# Exploring substitutions in a minibinder for an arginine transport protein

The target is the arginine transport system substrate-binding protein from Gallaecimonas.

Target sequence: MRKAVWLGLLYCCTWGLAAADEVSGAGRPLVFGTEATYPPFEYRDDASQLVGIDIDVAHAVCELLQRPCIIIEHPFDSLLDELEDGELDAVIAALDISSRYDNSIRFSDPYYRNSAVYVTLKDATDRYAKSGYIGVQNGSSHQQYLIDQRQWQLTSYDDLNGALNELRAGRISAIFVDAAVANAWLSDPANKDLRLMGSPIRDLRYFGRGMGIALSRGERSDALLDAINKALAKLREDKSLDHILSHYLQVH

Starting binder: MREVIVYVPIPLFPSEAAAEAFLREFARGEARRYRRSDGGDAVSGVARSVADGRRILEEHVRPAD

The predicted pose of the binder on its target:
Amino acid sequence: MRKAVWLGLLYCCTWGLAAADEVSGAGRPLVFGTEATYPPFEYRDDASQLVGIDIDVAHAVCELLQRPCIIIEHPFDSLLDELEDGELDAVIAALDISSRYDNSIRFSDPYYRNSAVYVTLKDATDRYAKSGYIGVQNGSSHQQYLIDQRQWQLTSYDDLNGALNELRAGRISAIFVDAAVANAWLSDPANKDLRLMGSPIRDLRYFGRGMGIALSRGERSDALLDAINKALAKLREDKSLDHILSHYLQVH
Amino acid sequence: MREVIVYVPIPLFPSEAAAEAFLREFARGEARRYRRSDGGDAVSGVARSVADGRRILEEHVRPAD
């Protein structure tokens, strides 16, 4: 039916231009990289399904661009290398928009603005928590922030489940992390032994630009970045982004 | 082994039958319906590789004939 009537449509319809030869959005999937150990942004739920803010945002972007998604899990510290190598079209992994990445990386407009906070053991005093090593995710803005503060001893971890284990073992005294992640931890009954230390921190050099989708440079990637930014604007305008964020950022 | 997850928004299928055929492709229990928290619907499945995911998409989510 569709191929058989293409000639007729070109002559009769003001909408008929180029319909026969256009590649649909289903022709080329968008390939995203992430690391599914970072609730509420990307994680496995109780049924082992990949879920979270970043998963819903990626899928909503793909829907608006009329393309399927492929989502690949990688270690966090390898995501940008995989992007630069062309294995991924984009990375969505709770990445803070930052100039500390080289000029080969571009970020979308922000889809979430976060703050950072310390987490310690519920029974620890603030004095104890400040006296030891602070755990951070390796390669994160949190790591760089604490390095630049010059008043902390640091231990970095490939993912923060390792940091939680070390906190409970007493080998580190606190963890510095996105406030949304800390709150997700504290909402889990398994983590009743944890508490926040101090108030959330915002510092525009590290956390104030928001989280963005990362792409490499290049003509194709620049066109894709423009399309992603238009999709994000649509998701803000129709409140879809607000619904995604409020669903995952539950307040106790 | 890294997981490769293929996700297709429901509106991209030419029919509900095409969506059901896609579900059967990903081996029993590996593909499922995914509902986004904003209300969007999709089907997802786990592929063996990116190349395998692209092949499956070409077979089931092709432009209308």

Nothing here is measured at the bench: all structures and effects on binding are computed predictions.

## 1. V4M/S37R/V61I

In the binder, V4 rests on target I72, loop residue S37 hydrogen-bonds to target D56 and touches H247, and V61 has no stable contact. Swapping in these substitutions is predicted to leave a far weaker binder, so the start remains the working design. No reliable bound arrangement emerges. Arginine may be too bulky at position 37, but no single substitution can be blamed.

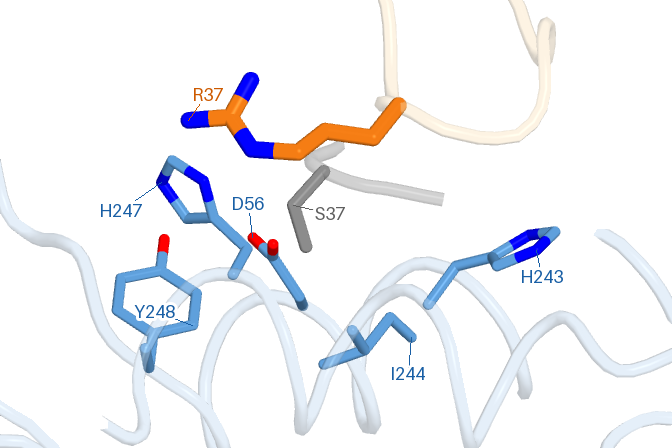
Binder S37R near target D56, I244 and H247, with the old side chain gray, the new one orange and target residues blue. Here and below, any dashes link polar atoms that lie close in one sampled model; some don't hold up in repeat predictions, and the text doesn't count them.

## 2. P11S

Binder P11, in a loop, only grazes target E63. Predicted binding by the P11S variant surpasses that of the working design, so it is kept. Serine has no lasting contact, but binder R32 gains a hydrogen bond to target Q49. A more flexible loop may help the binder settle.

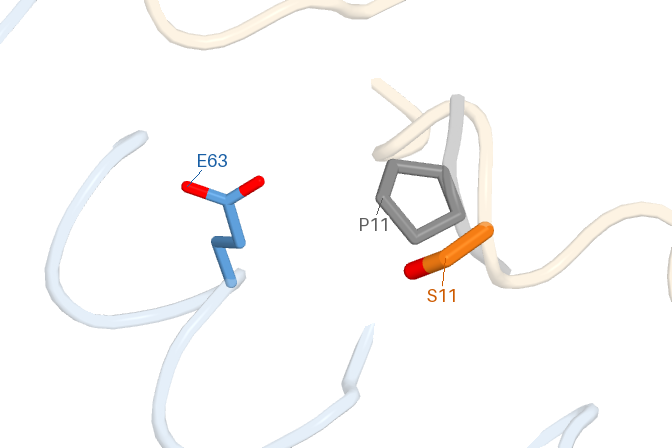
Binder P11S beside target E63.

## 3. A42D

A42, on the binder's third strand, has no regular target partner. Against the working design, A42D is computed to be worse. Aspartate touches and hydrogen-bonds to target H59, while binder R32 loses hold of target Q49. That loss may outweigh the gain.

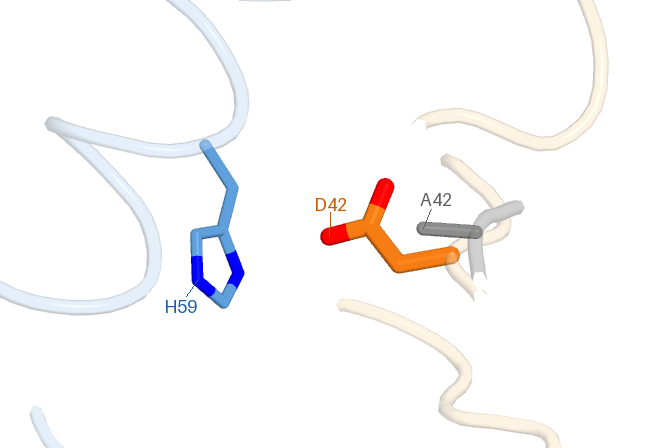
Binder A42D beside target H59.

## 4. E3R/S37A/A42D

Binder E3, on the first strand, forms a salt bridge with target R44 and pairs backbones with the like-charged target E73. Binder S37 contacts target D56 and H247, while A42 is unengaged. Making these substitutions is expected to weaken binding.

Binder R3 keeps the backbone pairing but faces the positive target R44. Binder A37 holds target D56 by its backbone only and adds contact with I244, while D42 bonds to target H59. Lost polar contacts, including binder R32's bond to target Q49, may contribute.

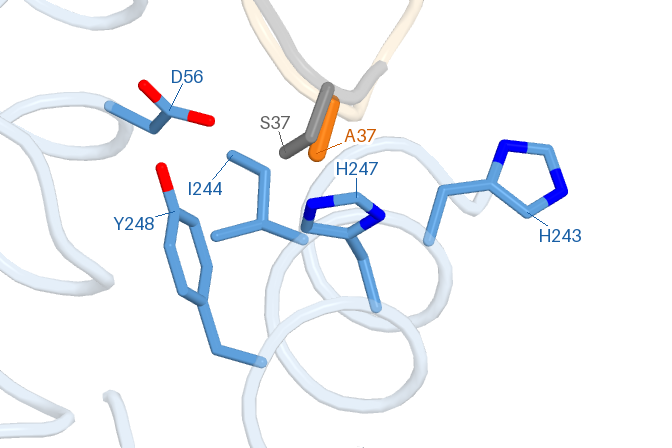
Binder S37A near target D56, I244 and H247.

## 5. R36V

R36, on the binder's second strand, lies along target helix residues D56, H59 and A60 and forms a salt bridge with E63. Modelled binding by R36V falls far behind that of the working design. Valine merely touches target E63, and binder Y34 and S37 lose hydrogen bonds to target D56. Arginine's reach and positive charge probably anchor this region to the acidic helix.

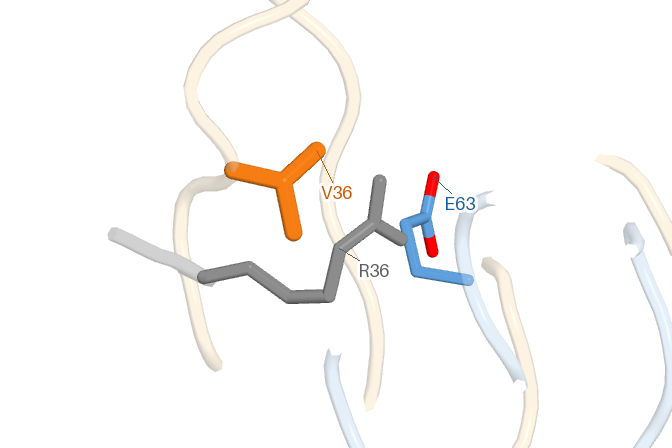
Binder R36V near target E63, with the old binder overlaid on the new pose.

## 6. E3R/A42D/S44R

Binder E3 engages target R44 and E73, whereas binder A42 and S44, on the third strand, lack consistent contacts. Compared with the working design, this candidate is predicted to be worse.

The binder's new R44 bonds to the backbone of target L50, and D42 touches target H59. However, binder position 3 loses both salt bridge and backbone pairing, and binder R32 and Y34 lose hydrogen bonds. The additions apparently fail to compensate.

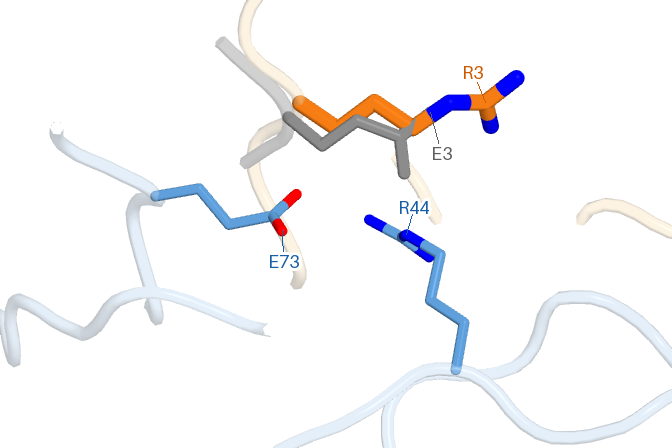
Binder E3R near target R44 and E73.

## 7. D38L

Binder loop residue D38 sits against target S240 and I244. Putting leucine here is predicted to make a weaker binder. L38 touches target A60, L235 and S240, but the distant binder E3 loses its links to target R44 and E73. Accommodating leucine may tilt the binder and loosen its first strand.

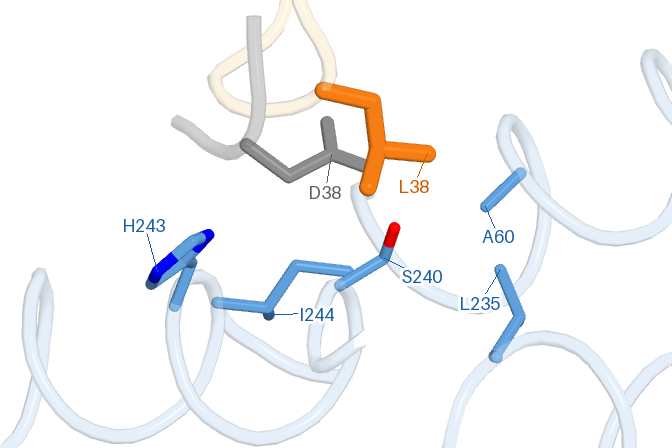
Binder D38L among target A60, L235, S240 and I244.

## 8. S37P

Binder S37 touches target H247 and bonds to D56 through both backbone and side chain. Computed binding by S37P exceeds that of the working design, and it is carried forward with P11S. Proline keeps the H247 contact but gives up the bonds to D56. The contacts do not explain the gain, though the ring may stiffen the loop in a suitable shape.

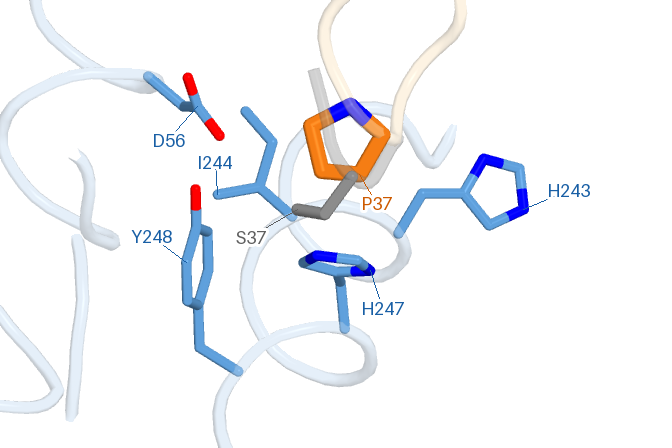
Binder S37P near target D56, I244 and H247.

## 9. L12Y/A17E/D38A

Binder L12 nestles against target loop residues Q66, R67 and P68. Binder D38 meets target S240 and I244, and A17, in the binder's first helix, has no stable partner. Relative to the working design, the prediction is far worse.

The binder shifts, with Y12 bonding to the backbone of target C62, E63 and R67, and A38 retaining only target I244. Binder R32 and Y34 lose hydrogen bonds, and R36 leaves target D56. The new bonds may come at the expense of overall fit.

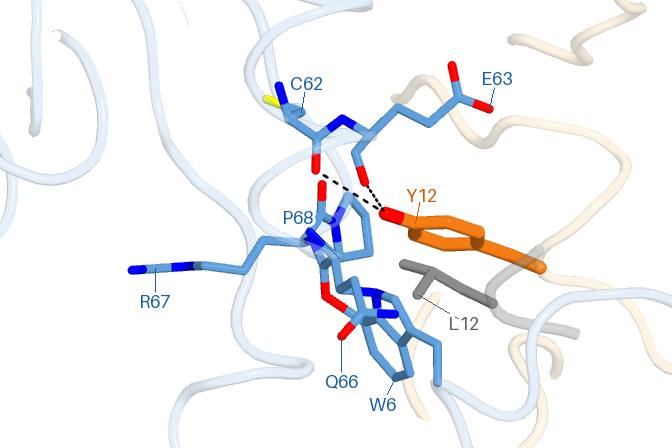
Binder L12Y among target C62, E63, Q66, R67 and P68.

## 10. E3R/E25L/A42D

Binder E3 pairs with target R44 and E73, while binder E25, in the first helix, and A42 make no persistent contact. Swapping in this set is predicted to give a stronger binder, and it joins the working design.

Despite the nearby like charge, binder R3 lies against target R44 and E73, keeps the backbone pairing and bonds to the backbone of target S48. Binder D42 touches target H59, while L25 remains unengaged. E3R and A42D were also in candidates 4 and 6, so their value seems to depend on context, perhaps on L25 or P37.

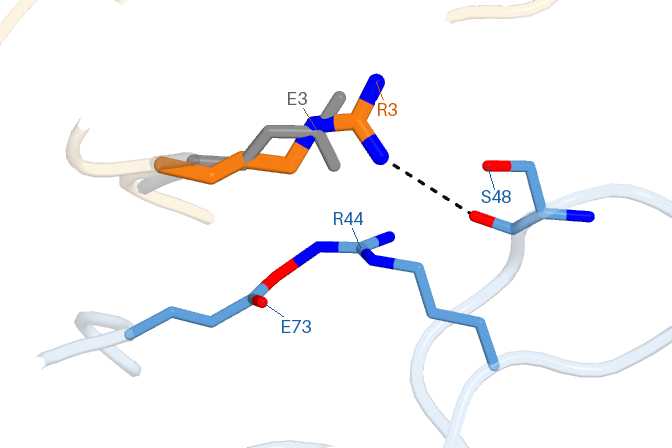
Binder E3R near target R44, S48 and E73.

## 11. G29R/P37A/A51E

Binder loop residue G29 brushes target Q49, P37 now rests on target I244 and H247, and A51, in the binder's second helix, has no regular contact. Predicted binding by this variant trails the working design by a wide margin.

Binder A37 keeps those contacts and restores a backbone bond to target D56, but R29 and E51 find no partner, and R32 loses its bond to target Q49. Replacing glycine and proline may disturb the shapes of their loops.

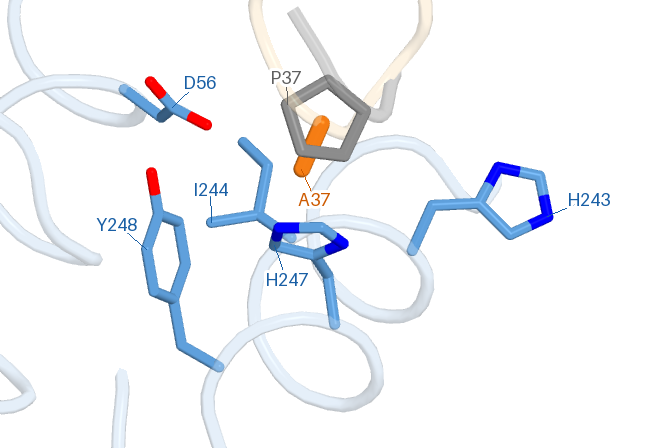
Binder P37A near target D56, I244 and H247.

## 12. V8I/G29R/D65A

Binder V8, on the first strand, skims target P68, G29 skims target Q49, and the binder's terminal D65 is unengaged. Set against the working design, this candidate is modelled as worse. None of the new residues holds a contact. Binder D42 gains a bond to target H59 and binder P63 leaves target A26, but the cause remains unclear.

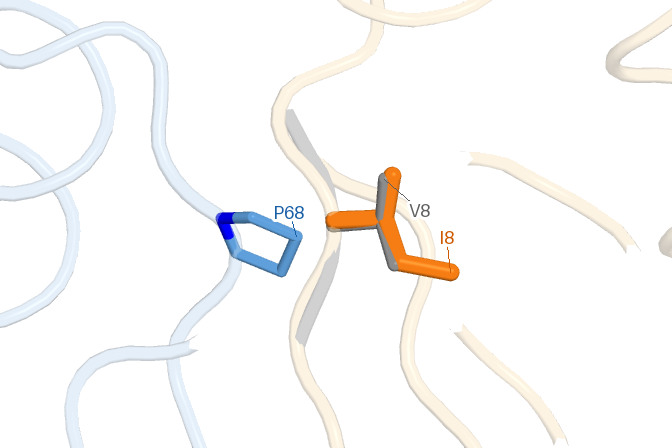
Binder V8I beside target P68.

## 13. V8I

Here only binder V8, in marginal contact with target P68, changes. Introducing isoleucine is expected to leave a far weaker binder. I8 still just grazes P68, and binder P63 again leaves target A26. The extra bulk may disturb the binder's own packing, although the contacts do not explain why candidate 12 suffers less.

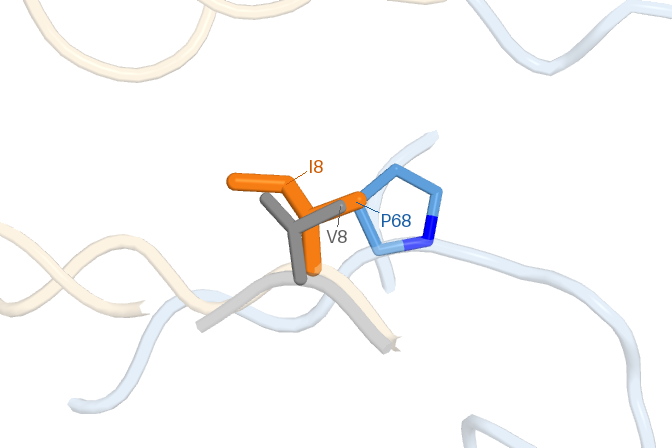
Binder V8I near target P68.

## 14. A64V

A64, in the binder's tail, has no settled contact. Predicted binding by A64V resembles that of the working design, which stays unchanged. Valine only brushes target Q66, probably too lightly to matter.

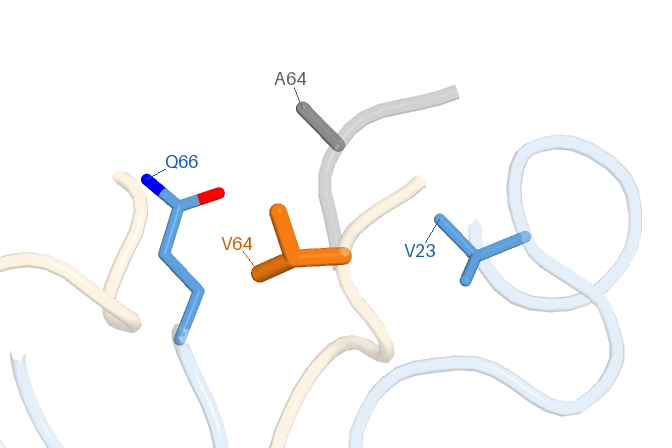
Binder A64V near target V23 and Q66, with the old binder overlaid on the new pose.

## 15. P37A/G45V/A64V

Binder P37 lies on target I244 and H247, while binder G45, on the third strand, and A64 lack stable contacts. Versus the working design, the computed result is worse.

Binder A37 again adds a backbone bond to target D56, neither valine engages, and binder R32 loses its bond to target Q49. The parallel with candidate 11 suggests that proline is worth more than that backbone bond, though P37A is never tested alone.

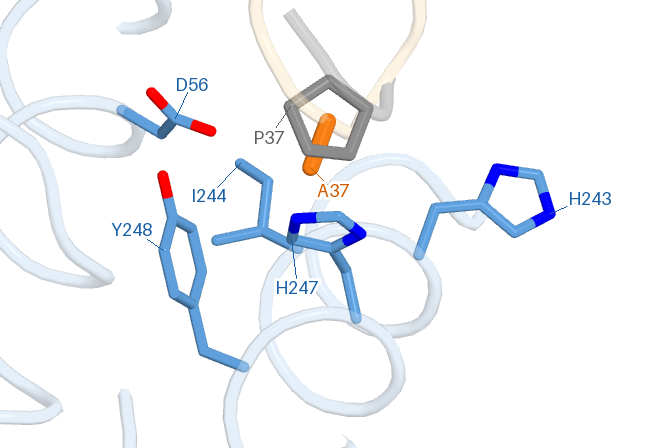
Binder P37A beside target D56, I244 and H247.

## What this target wants from a binder

The best design is candidate 10, which carries E3R/P11S/E25L/S37P/A42D. It is predicted to bind far better than the start, with a confidently modelled interface.

Final binder: MRRVIVYVPISLFPSEAAAEAFLRLFARGEARRYRRPDGGDDVSGVARSVADGRRILEEHVRPAD

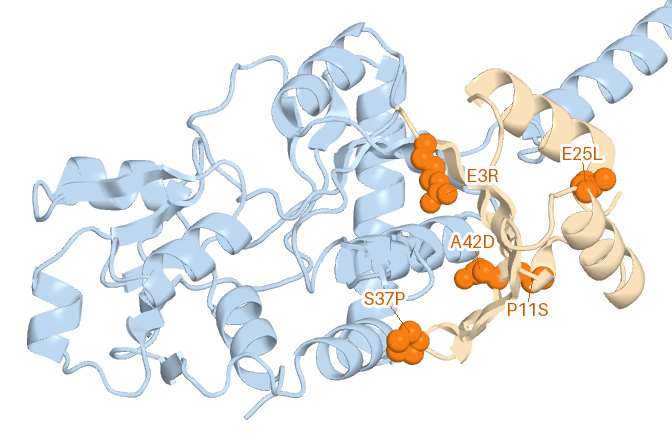
The final complex, with the target pale blue, the binder pale orange and side chains that differ from the start as orange spheres.

The predictions favor a binder strand whose positions 3, 5 and 7 pair with the backbone of target E73, I71 and C69. Around it, hydrophobic binder residues L12, V50 and L57 cover target P68, I70 and I72. Binder position 36 favors a long, positive side chain spanning target D56 to E63, and binder R32's hydrogen bond to target Q49 is missing from many poorer candidates.

In the binder's loops, the predictions prefer serine at 11 and proline at 37, against target I244 and H247, and aspartate over leucine at 38. Binder R3 and D42 are favored only in the combination that includes L25 and P37. The predictions argue against replacing binder R36 with a short hydrophobic residue, enlarging V8, or adding local contacts that displace established ones.